# Side-chain swaps in a nanobody designed against GrlR

The target is GrlR, a negative regulator of type III secretion from Burkholderiaceae.

Target sequence: MAKDGFYKVDFGALIQGAGGIVVIEGGKIRGGDDQYLYSGTASTQGNSISAELRVAAYAATAESVFGTRGGAFNLVLQGDLVGDGFVVTGKSPTGAGPDIVVRATRIAELTL

Starting nanobody, numbered sequentially: EVQLVESGGGLVQAGGSLRLSCVASGISSLSSHMAWYRQPPGNERDWVATIDSDGTRYADSVKGRFTVSRDNAKNTLYLQMNSLEPEDTATYYCWDMMKFIWGQGTLVTVSS

Computed backbone of the complex, before any changes:
Amino acid sequence: MAKDGFYKVDFGALIQGAGGIVVIEGGKIRGGDDQYLYSGTASTQGNSISAELRVAAYAATAESVFGTRGGAFNLVLQGDLVGDGFVVTGKSPTGAGPDIVVRATRIAELTL
Amino acid sequence: EVQLVESGGGLVQAGGSLRLSCVASGISSLSSHMAWYRQPPGNERDWVATIDSDGTRYADSVKGRFTVSRDNAKNTLYLQMNSLEPEDTATYYCWDMMKFIWGQGTLVTVSS
Repeated sequence: MAKDGFYKVDFGALIQGAGGIVVIEGGKIRGGDDQYLYSGTASTQGNSISAELRVAAYAATAESVFGTRGGAFNLVLQGDLVGDGFVVTGKSPTGAGPDIVVRATRIAELTL
Repeated sequence: EVQLVESGGGLVQAGGSLRLSCVASGISSLSSHMAWYRQPPGNERDWVATIDSDGTRYADSVKGRFTVSRDNAKNTLYLQMNSLEPEDTATYYCWDMMKFIWGQGTLVTVSS
């Protein structure tokens, strides 16, 4: 199980400025960034982690790191635990272009 | 600390070929998910190619001309670039996707 907590997430291949915050509690993921909301689940086996996310735009001009605009899409992510966090990758929802990479760093316990 | 070092860039005439190398140093090996990106002068970094456990994928602009490969025994990622065009002029970066580590880049200049 990924540890419960607040995580800082960094997205994409190119720009470190694009990122958000997620809460993980009991393997459930909830969070967002300045353009999108995320919801889903994560599971672990040994040092491996997998996640399934629904990503939905809430900003009128939302544009994902995959080049999608607005709407909602699903991500299937697979990767490894790294310290208290993880790094996962997944295929572009359009089937073209680069994979997404997400680095999550645990920054706080759930009880602030 | 792991570093990625690109080499093999230089000046080449249109129609020519170059092979770029990206070598991991330190005590870690290249991850299973590696990519090449390029940054044309005055522009953002663009995806070029990805190699992972499922195979290889290429941007449309380089498909058929570029080939990504790896030699795990040498901790080296390669990019074979054939039929080079002036539009291929850029600084080329390798990216270790699972480690979130970029190399410092190698400049390729294609003259007409």

Every structure and effect described here is predicted, and none rests on measurement.

## CDR3 and CDR2 position 54

Taken alone, the F100E mutant is predicted to bind the target far less tightly than the parent sequence (the best design so far, here the starting nanobody). In the binder's CDR3, F100 rests against target D10, V101 and R103, whereas the mutant has no reliable docked structure. Glutamate could in principle pair with target R103, but losing the aromatic ring probably matters more.

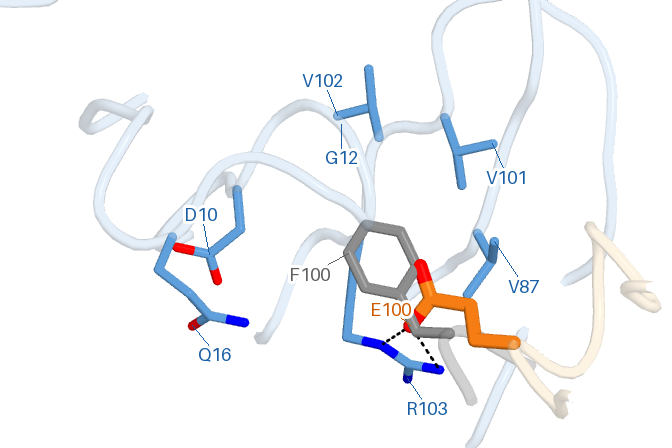
F100E, with the old side chain gray, the new one orange, and target residues including D10, V101 and R103 blue. These views use one predicted model apiece and draw its polar contacts as dashes; a bond that most other predictions lack is treated as absent in the text.

With D54G, the binder is predicted to hold the target about as firmly as before. Neither aspartate nor glycine makes a lasting contact from this CDR2 position, and the swap is not kept.

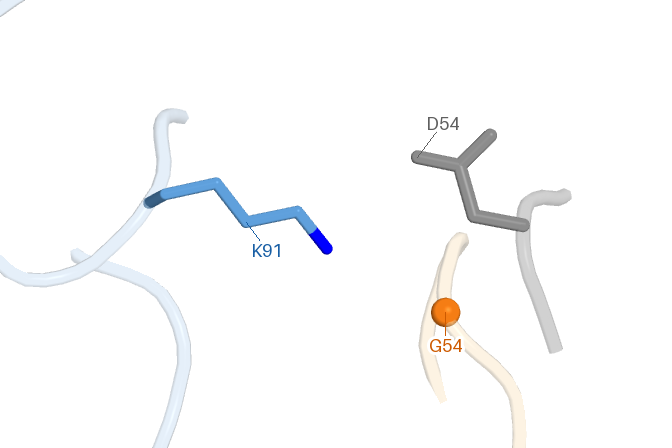
D54G beside target K91.

The computed verdict on F100D is greatly reduced binding. No dependable binding mode emerges, and the short, charged aspartate seems a poor substitute for a ring spanning target D10, V101 and R103.

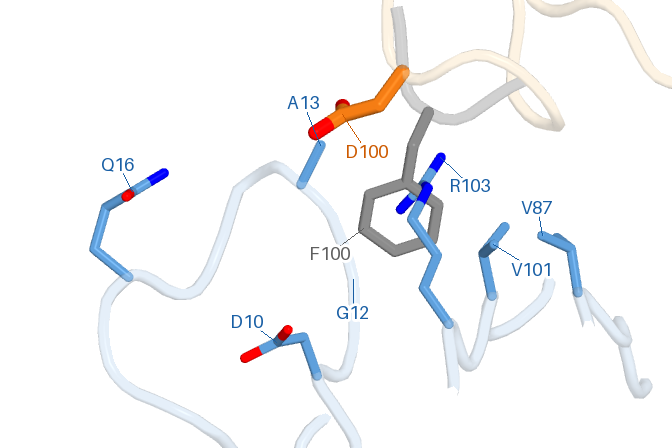
F100D with target residues including D10, V101 and R103.

If F100V is tested, it should come out far behind the parent sequence. Valine keeps the position hydrophobic, yet the binder cannot be placed with confidence. This suggests that the target's strands call for the reach or flat face of phenylalanine as well.

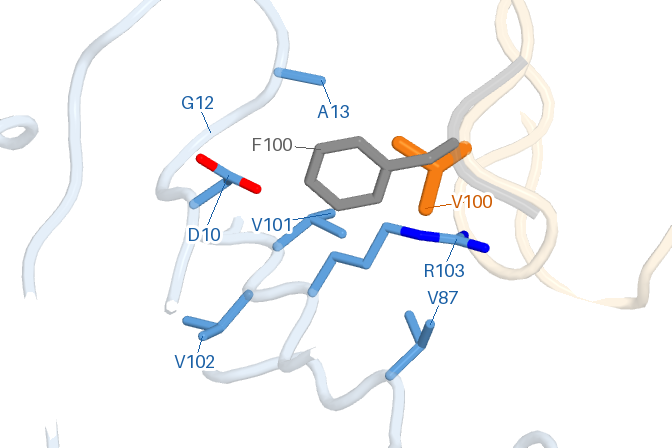
F100V with target residues including D10, V87, V101 and R103.

On its own, M97K is expected to make the binder grip less tightly than the parent sequence. CDR3 residue M97 lies against target V101, and the lysine mutant has no well-defined placement. A charge beside that nonpolar valine is a plausible cost.

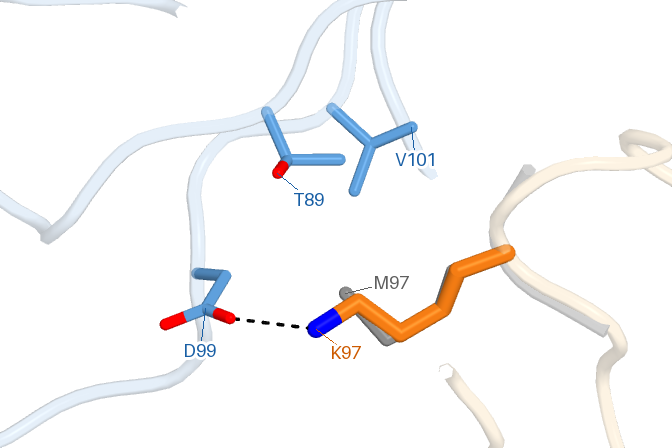
M97K near target T89, D99 and V101.

## CDR2 and CDR3 along target residues 97 to 101

With T50A, the binder is expected to hold the target more firmly. In CDR2, T50 only grazes target D99, and alanine only grazes target P98, but the whole binder shifts. Binder H33 now packs against and hydrogen-bonds to target D99, and framework W47 reaches target L14. In exchange, binder R57 loses its salt bridge to target D99, and binder W95 leaves target A13. The benefit appears to come from a smaller side chain allowing this reseating. T50A joins the parent sequence.

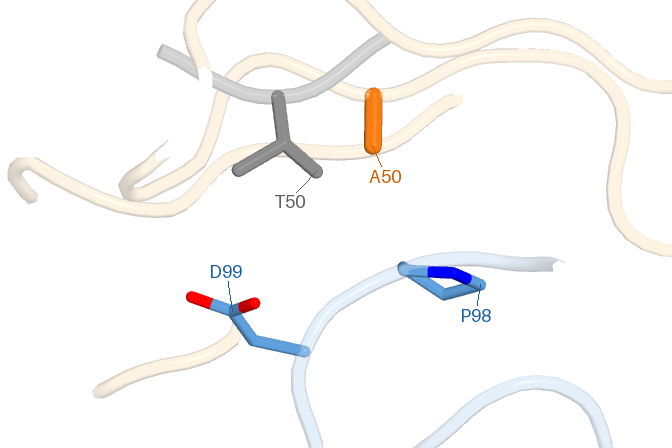
T50A beside target P98 and D99.

For M98S, the predicted verdict is sharply reduced binding. CDR3 residue M98 covers target V87, T89 and V101, whereas serine merely brushes the two valines. Binder S53 also loses a backbone hydrogen bond to target D99. A small polar residue probably leaves this largely nonpolar patch uncovered.

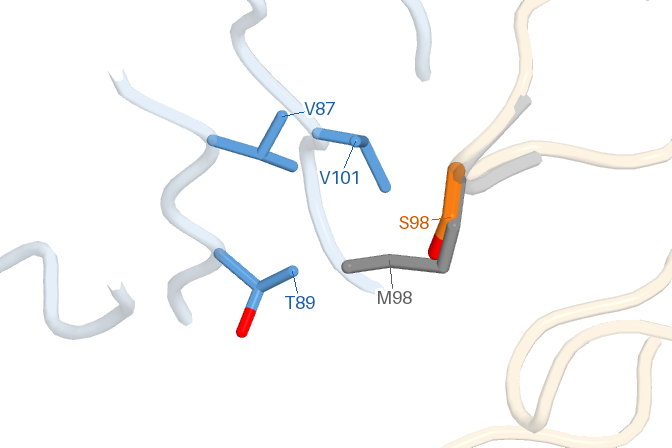
M98S with target V87, T89 and V101.

If tested, D52G should fall behind the parent sequence. Despite their like charges, CDR2 residue D52 sits against target D99 and hydrogen-bonds to its backbone. Glycine keeps neither contact, and binder S53 loses its hydrogen bond to target K91. These losses seem to outweigh both the relief of repulsion and a new hydrogen bond from binder W102 to target Q16.

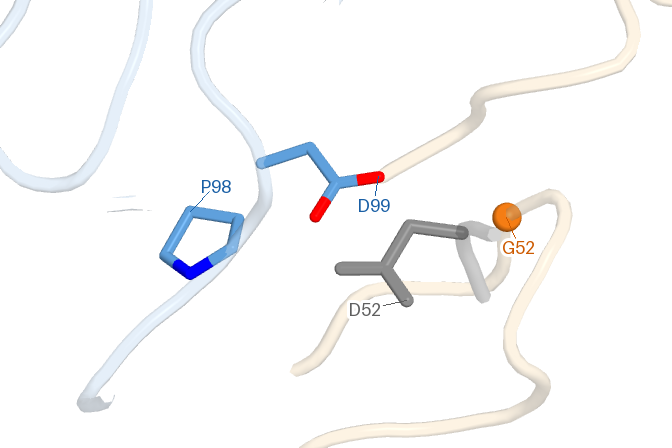
D52G beside target P98 and D99.

Taken alone, the D52N mutant is predicted to bind less tightly than the parent sequence. The neutral asparagine hydrogen-bonds to target D99, and binder W102 again bonds to target Q16. However, the bond to the target backbone disappears, as do those from binder S53 to target K91 and D99. Aspartate apparently supports this polar network better than its amide does.

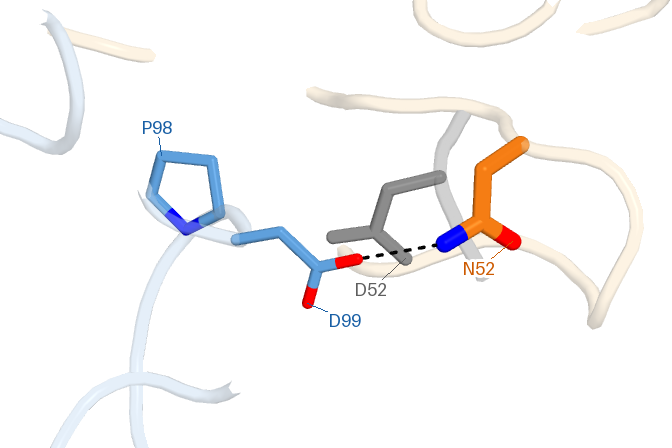
D52N beside target P98 and D99.

## Positions across the three CDRs

With F100I, the modelled binder holds the target much less firmly. Binder F100 contacts target D10, F11, V101 and R103 in this parent, while the mutant yields no trustworthy complex. As with valine, a branched aliphatic side chain seems unable to stand in for the ring.

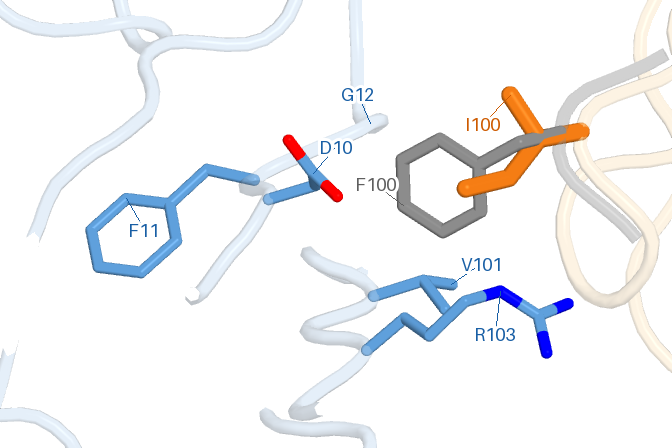
F100I with target D10, F11, G12, V101 and R103.

The verdict on S28A is essentially unchanged predicted binding. This CDR1 position has no persistent contact with the target, with or without its hydroxyl, and serine is retained.

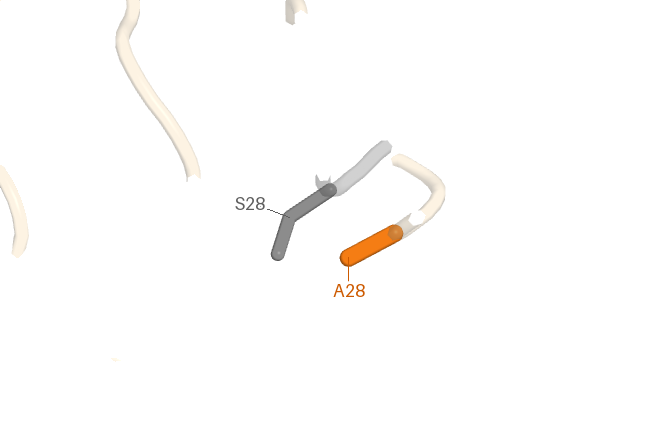
S28A, with no target residue close enough to draw.

Put to the test, S53D should trail the parent sequence. CDR2 residue S53 hydrogen-bonds to target K91 and D99, but aspartate engages neither steadily. Binder D52 loses its packing and hydrogen bond with target D99, binder W95 leaves target Q16, and binder R57 approaches the like-charged target K91. Another carboxylate near target D99, unable to donate a hydrogen bond as serine's hydroxyl does, may push the loops apart.

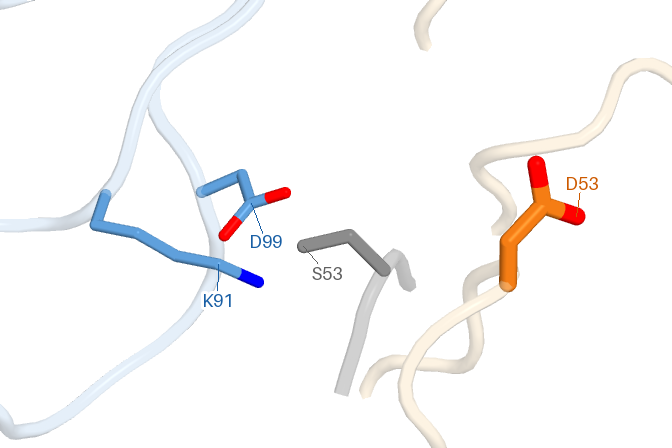
S53D near target K91 and D99.

By itself, M97S is predicted to give tighter binding than the parent sequence. Serine only skims target V101, where the CDR3 methionine packed, and binder H33 now settles against that valine. The small, uncharged residue may make room for the histidine, as the long lysine would not. The contacts explain the gain only partly, since binder D52 and S53 lose backbone-mediated hydrogen bonds with target D99, S53 loses its bond to target K91, and binder R57 moves near that same lysine. M97S is carried forward alongside T50A.

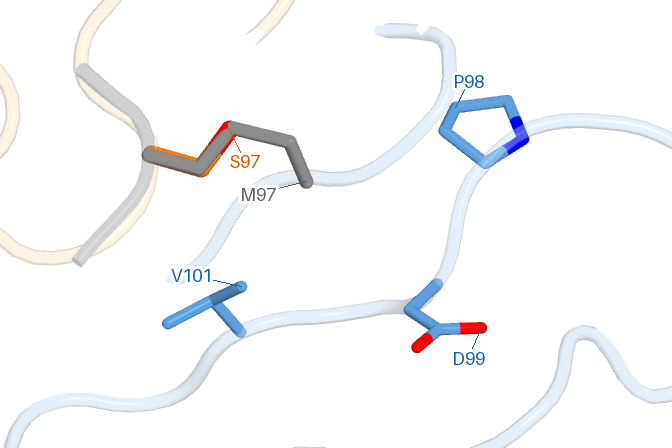
M97S with target P98, D99 and V101.

With F100K, the binder is predicted to hold the target far less firmly. The ring's packing across target D10, F11, V101 and R103 gives way to an uncertain placement. Lysine might complement target D10, but it lacks a flat face and would bring positive charge near target R103.

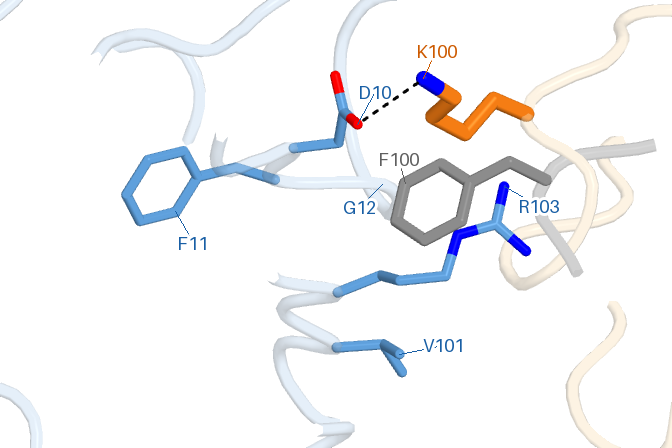
F100K with target D10, F11, G12, V101 and R103.

## CDR2 beside target K91, P98 and D99

The computed verdict on D52K is much weaker binding. In this parent, binder D52 simply lies near the like-charged target D99, so a charge reversal looks attractive, yet no reliable complex results. The contacts do not explain this, although lysine may be too long or too close to target K91.

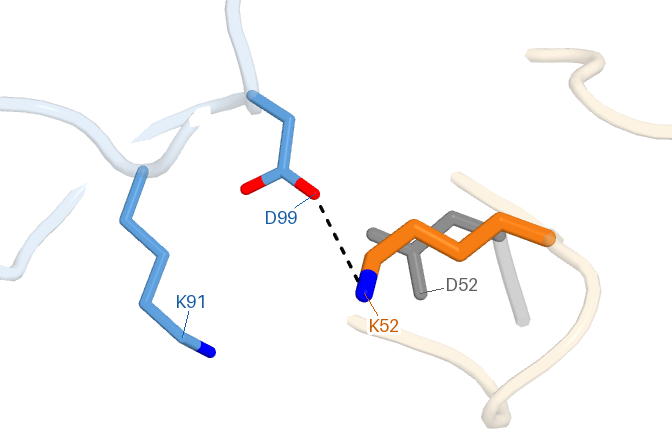
D52K near target K91 and D99.

If D54L is tested, it should finish far behind the parent sequence. Binder D54 now forms a salt bridge with target K91, which leucine cannot make, and the mutant's docking is uncertain. Glycine was tolerated here when that bridge was absent, so the aspartate may have become important as the interface rearranged. Leucine's nonpolar bulk could also contribute.

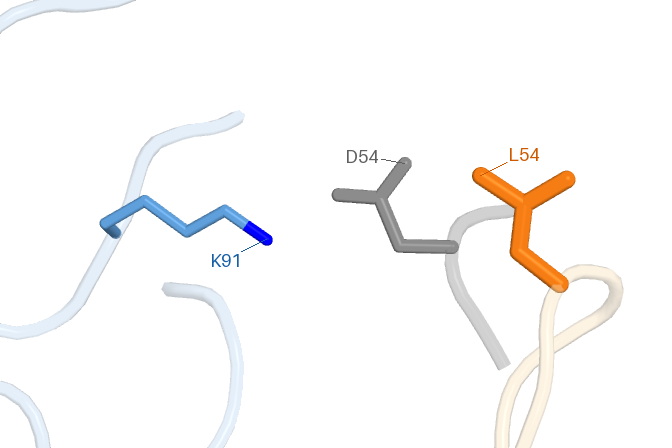
D54L beside target K91.

Taken alone, the A50S mutant is expected to bind less tightly than the parent sequence. Both side chains make only glancing contact with target P98, so the contacts offer no clear cause. Since threonine and serine each rank below alanine, a hydroxyl may be unwelcome here, and alanine stays.

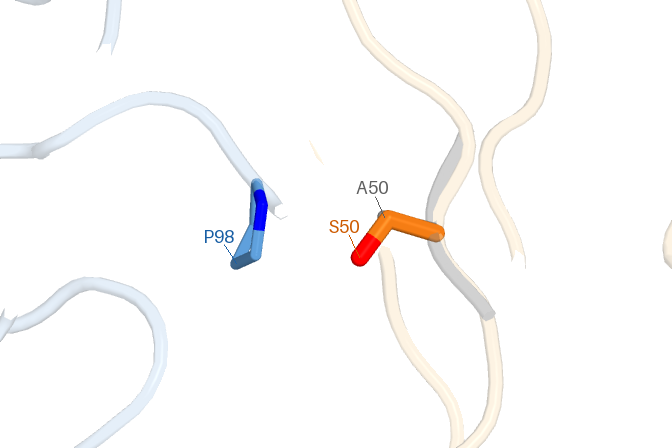
A50S beside target P98.

## The whole interface

The best design overall carries T50A and M97S and is predicted to bind far better than the starting nanobody, with a confidently modelled interface.

Final sequence: EVQLVESGGGLVQAGGSLRLSCVASGISSLSSHMAWYRQPPGNERDWVAAIDSDGTRYADSVKGRFTVSRDNAKNTLYLQMNSLEPEDTATYYCWDSMKFIWGQGTLVTVSS

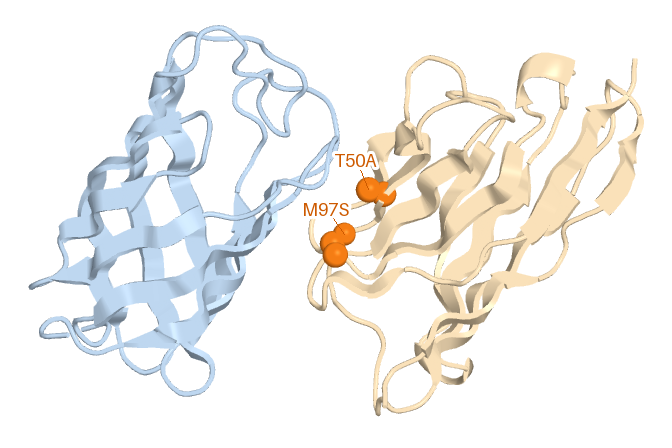
The final complex, with the target pale blue, the binder pale orange, and the side chains changed by T50A and M97S as orange spheres.

The predictions favor a binder that covers the target's strands with two large nonpolar CDR3 side chains: aromatic F100 over target D10, F11, V101 and R103, and M98 over target V87, T89 and V101. Other binder residues add contacts, though no swap tests them. H33 meets target T89, D99 and V101, and W47 lies on target L14, G97 and P98. Binder Y37, W95 and W102 gather at target Q16, and binder K99 makes a backbone hydrogen bond to target R103.

Near target K91 and D99, the predictions favor short polar residues in CDR2: aspartate at 52 despite the like charge, serine at 53, and aspartate at 54 for the salt bridge. They also favor alanine at binder position 50 and serine at 97, small residues that appear to let their neighbors settle onto the target.

The binder swaps they disfavor are charged or branched aliphatic residues at 100, serine at 98, lysine at 97, a hydroxyl at 50, an acid at 53 and leucine at 54, along with removing or reversing the charge at 52.